Mutating an antibody Fv against a Chryseobacterium tetratricopeptide repeat protein

The target was a tetratricopeptide repeat protein from Chryseobacterium, or possibly one domain of it: NKFDVGIFLLKKIIQKFPSRVVAYLNLADNYWAINDKDLAKKNYKKYIELMKSQNKDQSKIPQRVFERIK

The starting binder had heavy (HC) and light (LC) variable domains, each numbered sequentially: VH: QVQLQQSGPELVRPGVSVKISCKGSGYTSRYYSMHWVKQSHAKSLEWIGVFLTPSGYKNYNQKFKGRATMTVDKSSSTAYMELARLTSEDSAIYYCARIQLHPGGVHLPIYWGQGTSVTVSS VL: DIVLTQSPASLAVSLGQRATISCRASESLESLGFQVLNWFQQKPGQPPKLLISAADFDVSGVPARFIGSGSGTDFSLNIHPVEEDDTAMYFCQQLGGSRRTFGGGTKLEIK

Predicted starting complex, target first:
Amino acid sequence: NKFDVGIFLLKKIIQKFPSRVVAYLNLADNYWAINDKDLAKKNYKKYIELMKSQNKDQSKIPQRVFERIK
Amino acid sequence: QVQLQQSGPELVRPGVSVKISCKGSGYTSRYYSMHWVKQSHAKSLEWIGVFLTPSGYKNYNQKFKGRATMTVDKSSSTAYMELARLTSEDSAIYYCARIQLHPGGVHLPIYWGQGTSVTVSS
Amino acid sequence: DIVLTQSPASLAVSLGQRATISCRASESLESLGFQVLNWFQQKPGQPPKLLISAADFDVSGVPARFIGSGSGTDFSLNIHPVEEDDTAMYFCQQLGGSRRTFGGGTKLEIK
């Protein structure tokens, strides 16, 4: 449970691959797990945005994403 | 101008505690990680831990767990690190270091305090 | 703990030449395709300054002549061309283990 290292790695993934959709989902989940809900919501919204703009199967968006961005 | 200002030098006897402050100014975001680092000699750096704000998430180096306590006073933008039961081995310069958190992949620079000298002598 | 061994302990390099500093880890620092190793510079009387993130990622405000490389257990920091302002201690730091650790440091002098 080293959320600080996980966040570091996911930010590097995004820095190198800014359109890698799953990285934003994972980063949001990490921020949510440590109760940084504002940062989590921003990353969930980016995840949804990229799922849509890349024409990905939106039925694969986890329900928690919609619940947590409210 | 972004900066971190640490409290002044401490000269203390063994067995007491010291509480070092690290006050931030010039920052526009409340989302950051604060790290604490000990330096006993020019080549002897040790990471003490990290405090993520506003979440309150903490991760301590096991070597310091139980002796080091990190806190943040959000109203004054001041972080604290208290080290208990000091011995001569705790004599060192202690640094705070702040990394602003960003929702995306932007890696912001690390800002360091000037260091706080702690001397433990009997 | 993951042990970081830096070499050499000190070196003197002529102005304009290349300085190469090595950092060897006791176990792989690869995580999710990235190397959880940073490089710091520390000038006398100053706190450390981040030079290289994740083995070879550029850091804003750091001159391009500082180049990090390596993967797994073997990493290096190259400084070319070396300038007088580069006289400092250099440290690698790993984030892969149960706690973050630093290498023993390398002193660089410009002769």
């Amino acid at each position: 449970n080293k959320f600080d290292v996980g966040i570091f790695l996911l930010k590097k993934i995004i820095q190198k691959f800014p359109s890698r959709v799953v990285a934003y989902l994972n980063l949001a989940d990490n921020y949510w797990a440590i109760n940084d809900k504002d940062l989590a919501k921003k990353n969930y919204k980016k995840y949804i945005e990229l799922m849509k703009s890349q024409n990905k199967d939106q039925s694969k968006i986890p329900q928690r994403v919609f619940e947590r961005i409210k | 101008q972004v900066q971190l200002q640490q409290s002044g030098p401490e000269l203390v006897r063994p067995g007491v505690s010291v509480k070092i402050s690290c006050k931030g100014s010039g920052y526009t975001s409340r989302y950051y990680s604060m790290h604490w680092v000990k330096q006993s000699h020019a080549k002897s750096l040790e990471w003490i831990g990290v405090f993520l704000t506003p979440s309150g998430y903490k991760n301590y180096n096991q070597k310091f767990k139980g002796r080091a306590t990190m806190t943040v006073d959000k109203s004054s933008s001041t972080a604290y690190m208290e080290l208990a039961r000091l011995t001569s081995e705790d004599s060192a310069i202690y640094y705070c270091a702040r990394i602003q958190l960003h929702p995306g992949g932007v890696h912001l620079p690390i800002y360091w305090g000037q260091g706080t000298s702690v001397t433990v002598s009997s | 703990d993951i042990v970081l061994t830096q070499s050499p302990a000190s070196l003197a390099v002529s102005l304009g030449q290349r300085a190469t500093i090595s950092c060897r880890a006791s176990e792989s620092l690869e995580s999710l395709g990235f190397q959880v190793l940073n490089w710091f510079q520390q000038k006398p009387g100053q706190p450390p300054k981040l030079l290289i993130s994740a083995a070879d990622f550029d850091v804003s405000g750091v001159p391009a002549r500082f180049i990090g490389s390596g993967s797994g257990t073997d990493f290096s920091l190259n400084i070319h061309p070396v300038e007088e302002d580069d006289t400092a201690m250099y440290f690698c730091q790993q984030l892969g283990g149960s706690r973050r650790t630093f290498g023993g440091g390398t002193k660089l002098e410009i002769k």

Every structure and every effect on binding below was a computed prediction, a plausible guess rather than a measurement.

After HC Ser55, His102 and Pro103 were all mutated to Tyr, the binder was predicted to hold the target more loosely than the starting design did. HC Ser55 had rested against target Ile34 and Asp36, the HC His102 backbone had hydrogen-bonded to target Lys11, and HC Pro103 had covered target Leu39 and Lys42. The variant could not be placed reliably on the target. Three large rings may have crowded the interface, but none could be blamed individually.

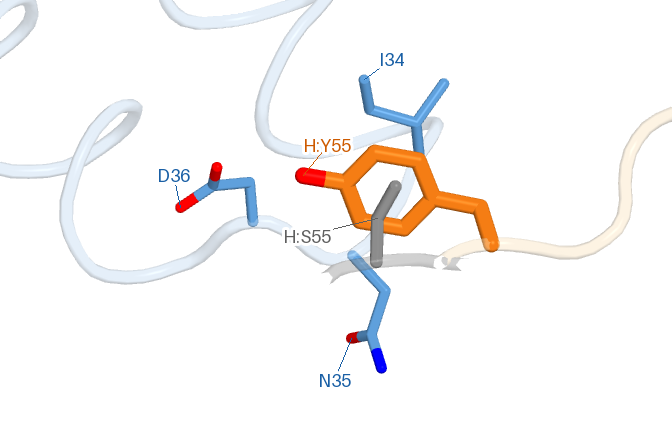
HC Ser55 to Tyr, with the old side chain in gray, the new one in orange, and target Ile34, Asn35 and Asp36 in blue. Only one of the repeated predictions is pictured each time, with dashes for its possible hydrogen bonds; the discussion ignores those that don't recur across predictions.

HC Leu52 to Ile, Tyr57 to Asn and His102 to Lys, placed together in the starting design, left predicted binding about where it was. In a shifted pose, HC Ile52 met target Phe3 and Ile34, and HC Lys102 formed a salt bridge with target Asp36. HC Asn57, however, lost the tyrosine's packing and its hydrogen bonds to target Asn1, Phe3 and Asp4. Gains and losses may have cancelled, and the mutations were not kept.

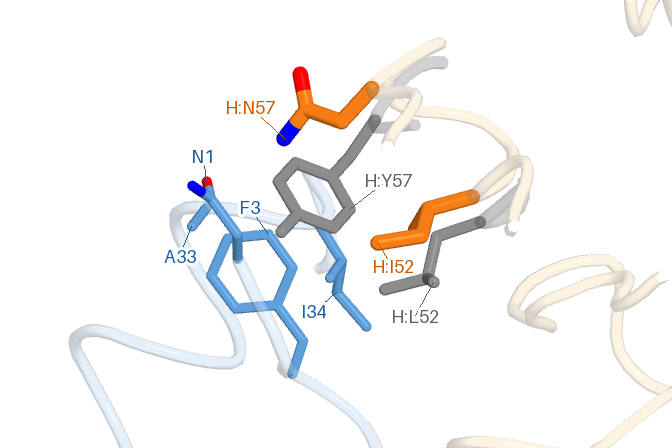
HC Tyr57 to Asn and Leu52 to Ile near target Asn1, Phe3, Ala33 and Ile34, with the old binder overlaid on the new pose.

With HC Gly105 to Leu in place, the modelled binder appeared to match the starting design, which was retained. The glycine had skimmed target Lys11, Ile14 and Gln15, and the leucine only grazed Lys11. A hydrophobic side chain generally pays off when it is buried, and this one found little to cover.

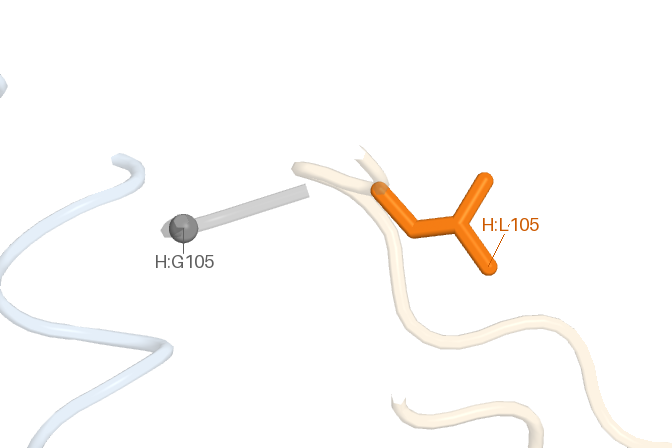
HC Gly105 to Leu, with the old binder overlaid on the new pose.

The next variant carried LC Leu95 to His, and the computed verdict was destabilizing for binding. The leucine had lain against target Phe8, while the histidine variant gave no trustworthy pose. A polar imidazole was probably a poor substitute beside that nonpolar ring.

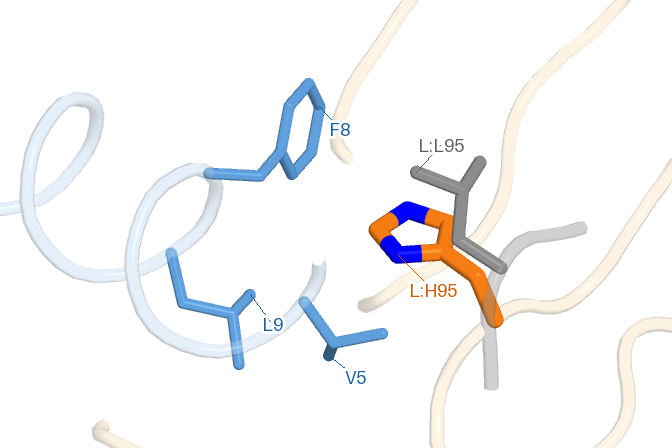
LC Leu95 to His beside target Val5, Phe8 and Leu9.

HC Ser55 to Asn sent predicted binding up, making this the best design so far. The asparagine gave up the serine's contacts with target Ile34 and Asp36 and merely brushed Phe3 and Ala33. Around it, HC Pro54 settled on target Ile34, and HC Tyr31 traded its hydrogen bond to target Asp38 for one to the Asn35 backbone. The benefit seemed to come from this resettling of the loops, even though HC Arg30 lost its salt bridge to target Asp38.

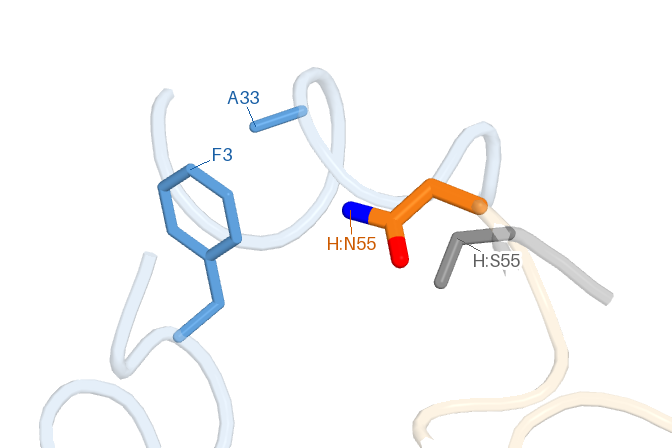
HC Ser55 to Asn near target Phe3 and Ala33, with the old binder overlaid on the new pose.

After HC Pro54 to Tyr, the expected affinity was lower than that of the best design so far. The compact proline had leaned on target Ile34, and no dependable pose emerged with tyrosine. The loop may have run too close to the target to admit a large ring.

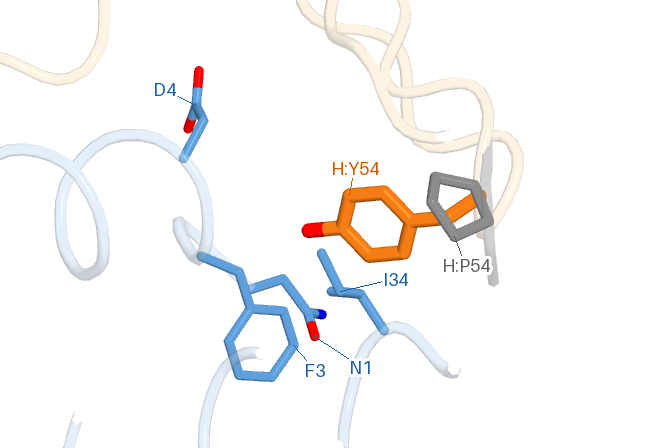
HC Pro54 to Tyr with target Asn1, Phe3, Asp4 and Ile34.

After HC Leu108 to Tyr, the binder was predicted to grip the target more loosely than the best design so far. Leucine had nestled among target Ile7, Phe8 and Lys11, on one face of a helix. Of these, tyrosine kept only Phe8. New hydrogen bonds from HC Ser33 and His35 to target Asp4 apparently did not repay the lost fit.

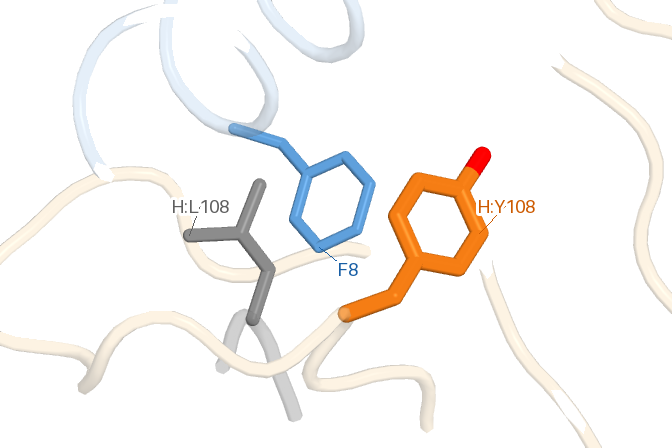
HC Leu108 to Tyr beside target Phe8, with the old binder overlaid on the new pose.

HC Pro54 to Gly, placed in the best design so far, shifted predicted binding favorably by a large margin and was carried forward. The proline's contact with target Ile34 gave way to a hydrogen bond from the glycine backbone to target Asn35. HC Asn55 now took over the packing against target Ile34 and hydrogen-bonded to the Ala33 backbone. Unlike proline, glycine has a backbone NH and wide conformational freedom, which plausibly let the loop mold itself to the end of this target helix.

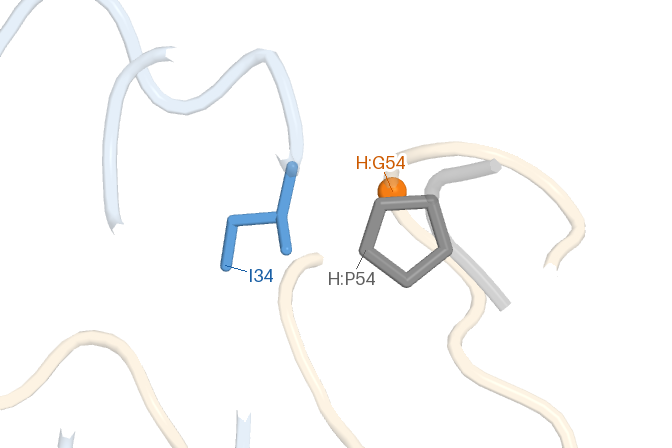
HC Pro54 to Gly next to target Ile34.

With HC Arg30 to Pro in place, the binder was computed to match the best design so far, and the mutation was dropped. The arginine had already lost its early salt bridge, and neither residue touched the target consistently, so there was presumably little at stake.

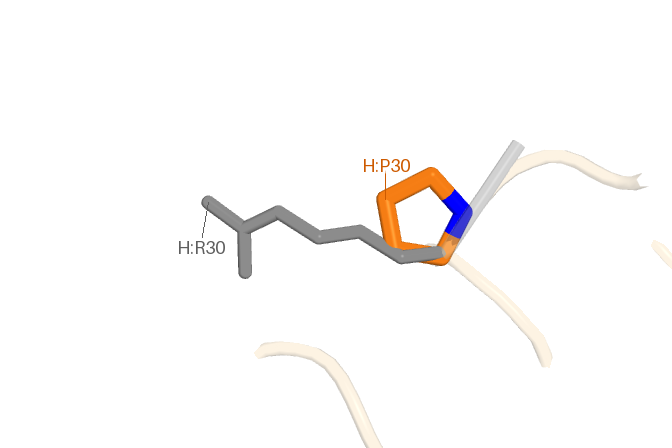
HC Arg30 to Pro, with no target residue near enough to be drawn.

For HC Val106 to Thr, the predicted verdict was neutral for binding, and valine stayed. These similarly shaped residues both lay against target Gln15, and threonine added a hydrogen bond to it. Such a bond often earns little because it replaces bonds to water. LC Leu95 also lost contacts with target Lys2 and Val5.

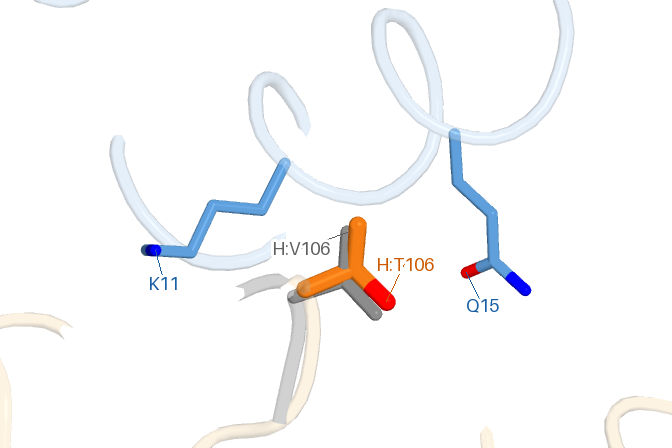
HC Val106 to Thr with target Lys11 and Gln15.

HC Leu108 to Phe took modelled binding far below that of the best design so far. The ring still touched target Ile7, Phe8 and Lys11, so its own contacts did not explain the drop. Elsewhere, hydrogen bonds vanished between HC His102 and target Asp36, HC Pro103 and target Lys11, and LC Gly96 and target Lys2. Taken with the tyrosine result, this suggested that a rigid aromatic ring fitted here only by disturbing its surroundings.

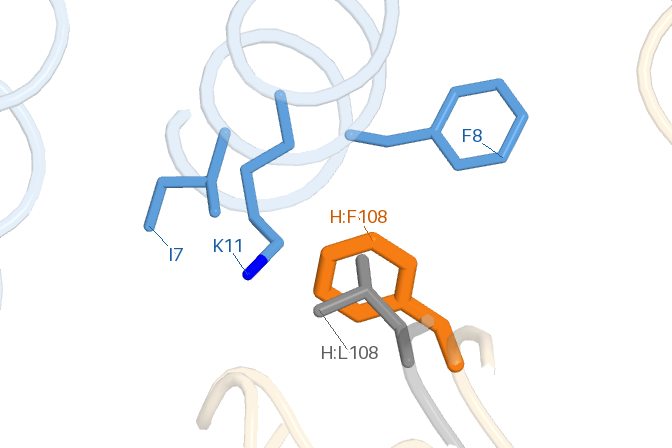
HC Leu108 to Phe among target Ile7, Phe8 and Lys11.

After HC Tyr31 to Asn, Ile99 to Val and Pro103 to Ser, the predicted affinity was higher, and all three entered the best design so far. HC Tyr31 had contacted target Asn35 and Asp36, whereas the shorter asparagine lay against target Ile34 and hydrogen-bonded to its backbone. HC position 99 made no lasting target contact either way, and HC Ser103 kept the proline's backbone hydrogen bond to target Lys11. The asparagine's contacts changed most visibly, but no variant separated the three contributions.

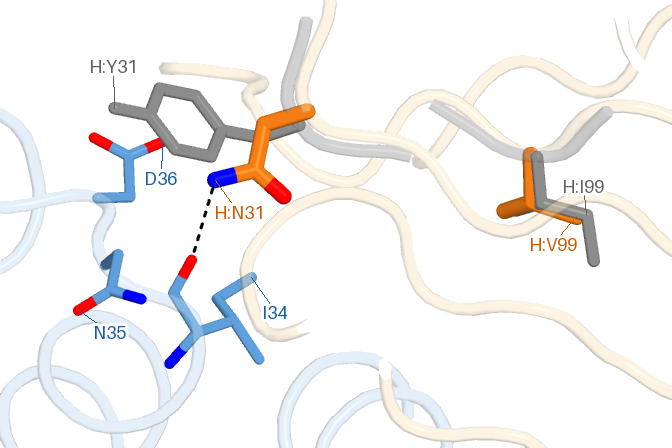
HC Tyr31 to Asn and Ile99 to Val with target Ile34, Asn35 and Asp36.

After LC Asp56 to Ile, Val59 to Ser and Gly97 to Ser, the binder was expected to hold on about as tightly as the best design so far, and none was kept. The first two positions had no regular partner on the target before or after. LC Ser97 lost the glycine's backbone hydrogen bond to target Lys2, a loss this combination seemed to tolerate.

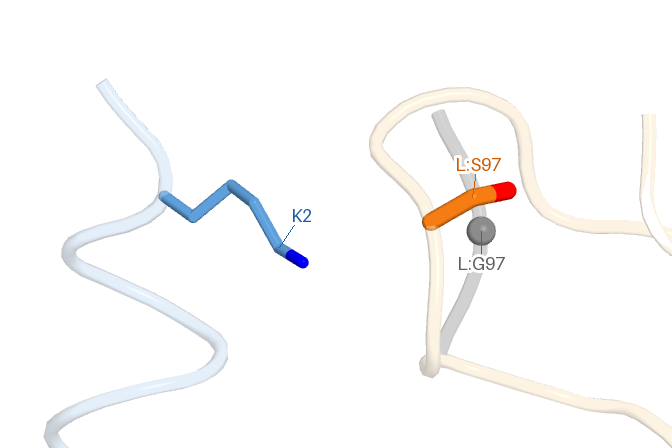
LC Gly97 to Ser near target Lys2.

LC Ser53 to Arg, placed in the best design so far, shifted computed binding unfavorably. This framework serine had hydrogen-bonded to target Lys12, while the arginine lay against target Phe8 instead. A long, positively charged side chain was probably ill suited to a spot beside a lysine.

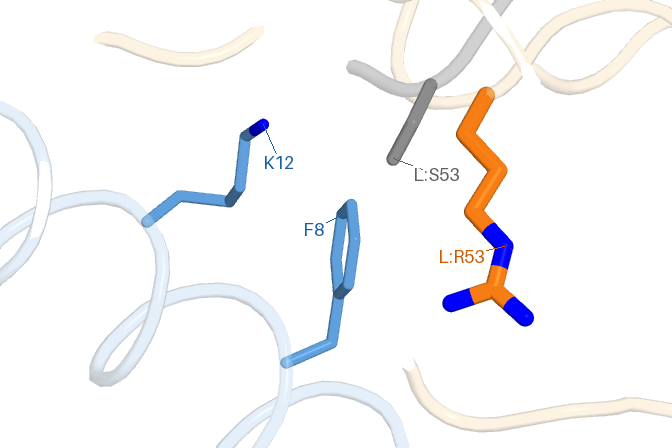
LC Ser53 to Arg with target Phe8 and Lys12.

With HC Leu52 to Phe, HC Leu101 to Lys and LC Gly96 to Leu in place, the binder was predicted to fall far short of the best design so far. HC Phe52 kept target Asp4 and added Phe3. HC Lys101 gave up the leucine's contact with target Asp4 and its backbone hydrogen bond to target Tyr31. It formed a salt bridge with target Asp36, while HC His102 lost its hydrogen bond to that same residue. LC Leu96 lost the backbone bond to target Lys2. The new salt bridge may simply have displaced an existing interaction, though the harm could not be assigned to one mutation.

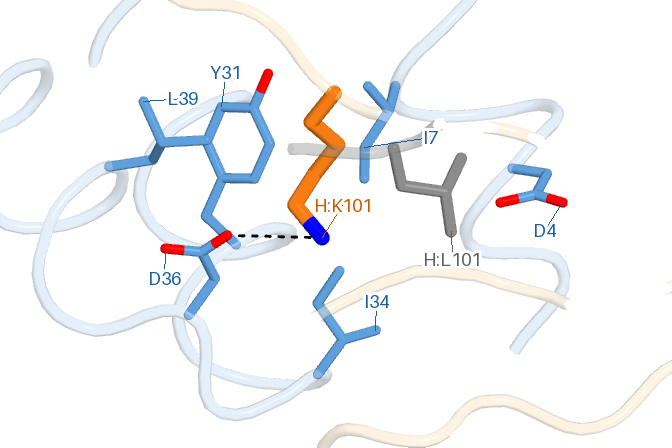
HC Leu101 to Lys among target Asp4, Ile7, Tyr31, Ile34, Asp36 and Leu39.

Another variant combined HC Tyr57 to His, Ser103 to Glu and Leu108 to Arg, and the modelled verdict was strongly destabilizing for binding. HC His57 scarcely reached target Asn1, where tyrosine had rested, and HC Glu103 swapped a backbone bond to target Lys11 for contact with Leu39. HC Arg108 left target Ile7, Phe8 and Lys11, and HC His102 lost target Asp36 and Leu39. Putting a charge against a largely nonpolar patch was a plausible cause, but the arginine was never tried alone.

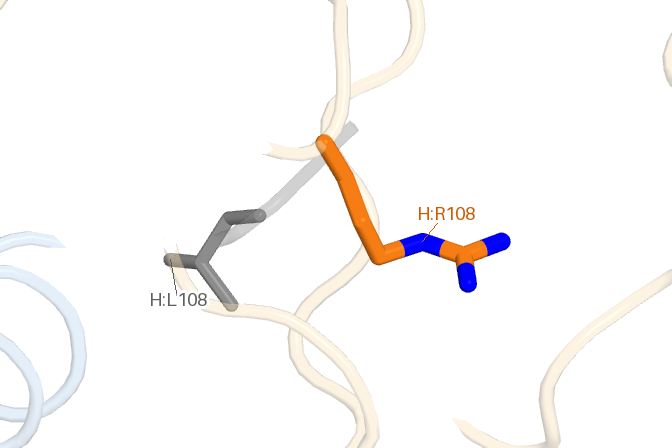
HC Leu108 to Arg, with the old binder overlaid on the new pose.

LC Asn38 to Phe left predicted binding flat against the best design so far and was not adopted. The ring pressed against target Phe8, which the asparagine had hardly reached, but LC Ser53 lost its hydrogen bond to target Lys12 and LC Phe34 slipped off target Phe17. These changes may have offset one another.

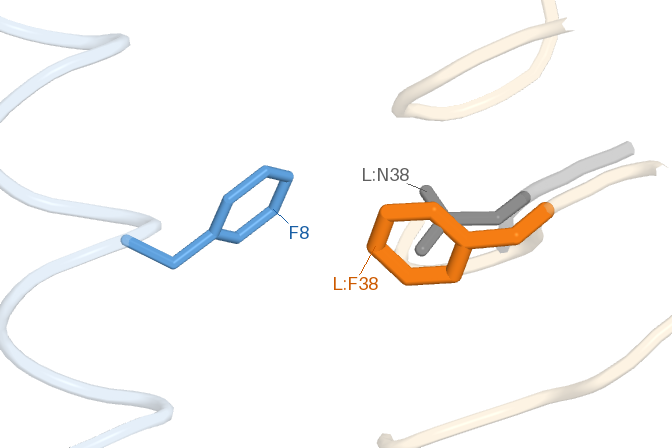
LC Asn38 to Phe beside target Phe8.

After HC Leu108 to Met, the computed affinity was about the same, and leucine remained. Methionine preserved the contacts with target Ile7, Phe8 and Lys11. Being nonpolar, flexible and close to leucine in size, it could probably adapt to a space that the aromatic rings could not.

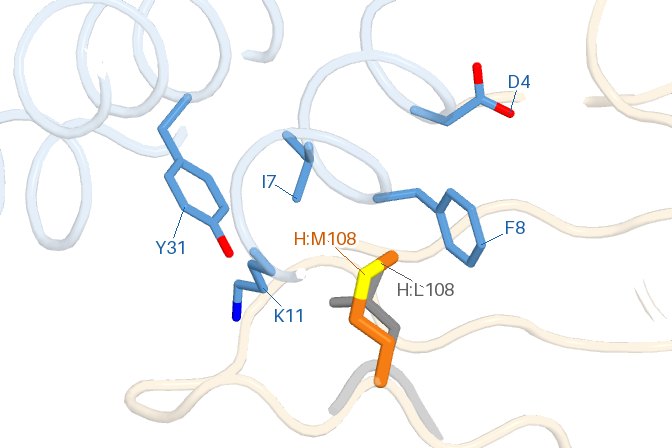
HC Leu108 to Met among target Asp4, Ile7, Phe8, Lys11 and Tyr31.

The best design overall carried HC Tyr31 to Asn, Pro54 to Gly, Ser55 to Asn, Ile99 to Val and Pro103 to Ser, with the LC unchanged. It was predicted to bind far better than the starting design, through a confidently modelled interface.

Its sequence was: VH: QVQLQQSGPELVRPGVSVKISCKGSGYTSRNYSMHWVKQSHAKSLEWIGVFLTGNGYKNYNQKFKGRATMTVDKSSSTAYMELARLTSEDSAIYYCARVQLHSGGVHLPIYWGQGTSVTVSS VL: DIVLTQSPASLAVSLGQRATISCRASESLESLGFQVLNWFQQKPGQPPKLLISAADFDVSGVPARFIGSGSGTDFSLNIHPVEEDDTAMYFCQQLGGSRRTFGGGTKLEIK

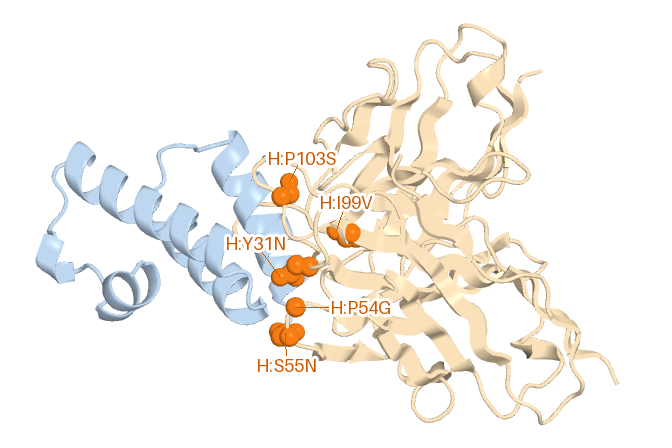
The whole final complex, with the target in pale blue, the binder in pale orange, and side chains that differ from the start as orange spheres.

Against the target helix bearing Ile7, Phe8 and Lys11, the predictions favored medium-sized nonpolar side chains: Leu or Met at HC 108, and Leu at LC 95. Around target Ala33 to Asn35, they favored small or short polar residues able to make hydrogen bonds involving the backbone. HC Gly54 and Asn55 each helped as single mutations, while HC Asn31 was supported only as part of a group.

The rest of the favored interface set HC Leu101 against target Asp4 and Ile34, HC His102 against target Asp36 and Leu39, and the LC Phe34 and Phe57 rings along target Lys12 to Phe17. LC Arg100 formed a salt bridge with target Asp4, and backbone hydrogen bonds tied HC Ser103 and Gly105 to target Lys11, and LC Gly96 and Gly97 to target Lys2. Most of these positions were not tested singly.

The predictions argued against aromatic rings at HC 54 and 108, histidine at LC 95, and arginine at LC 53. On the whole they favored loops that fitted closely to the target over added bulk, and one extra hydrogen bond or salt bridge was no guarantee of better predicted binding.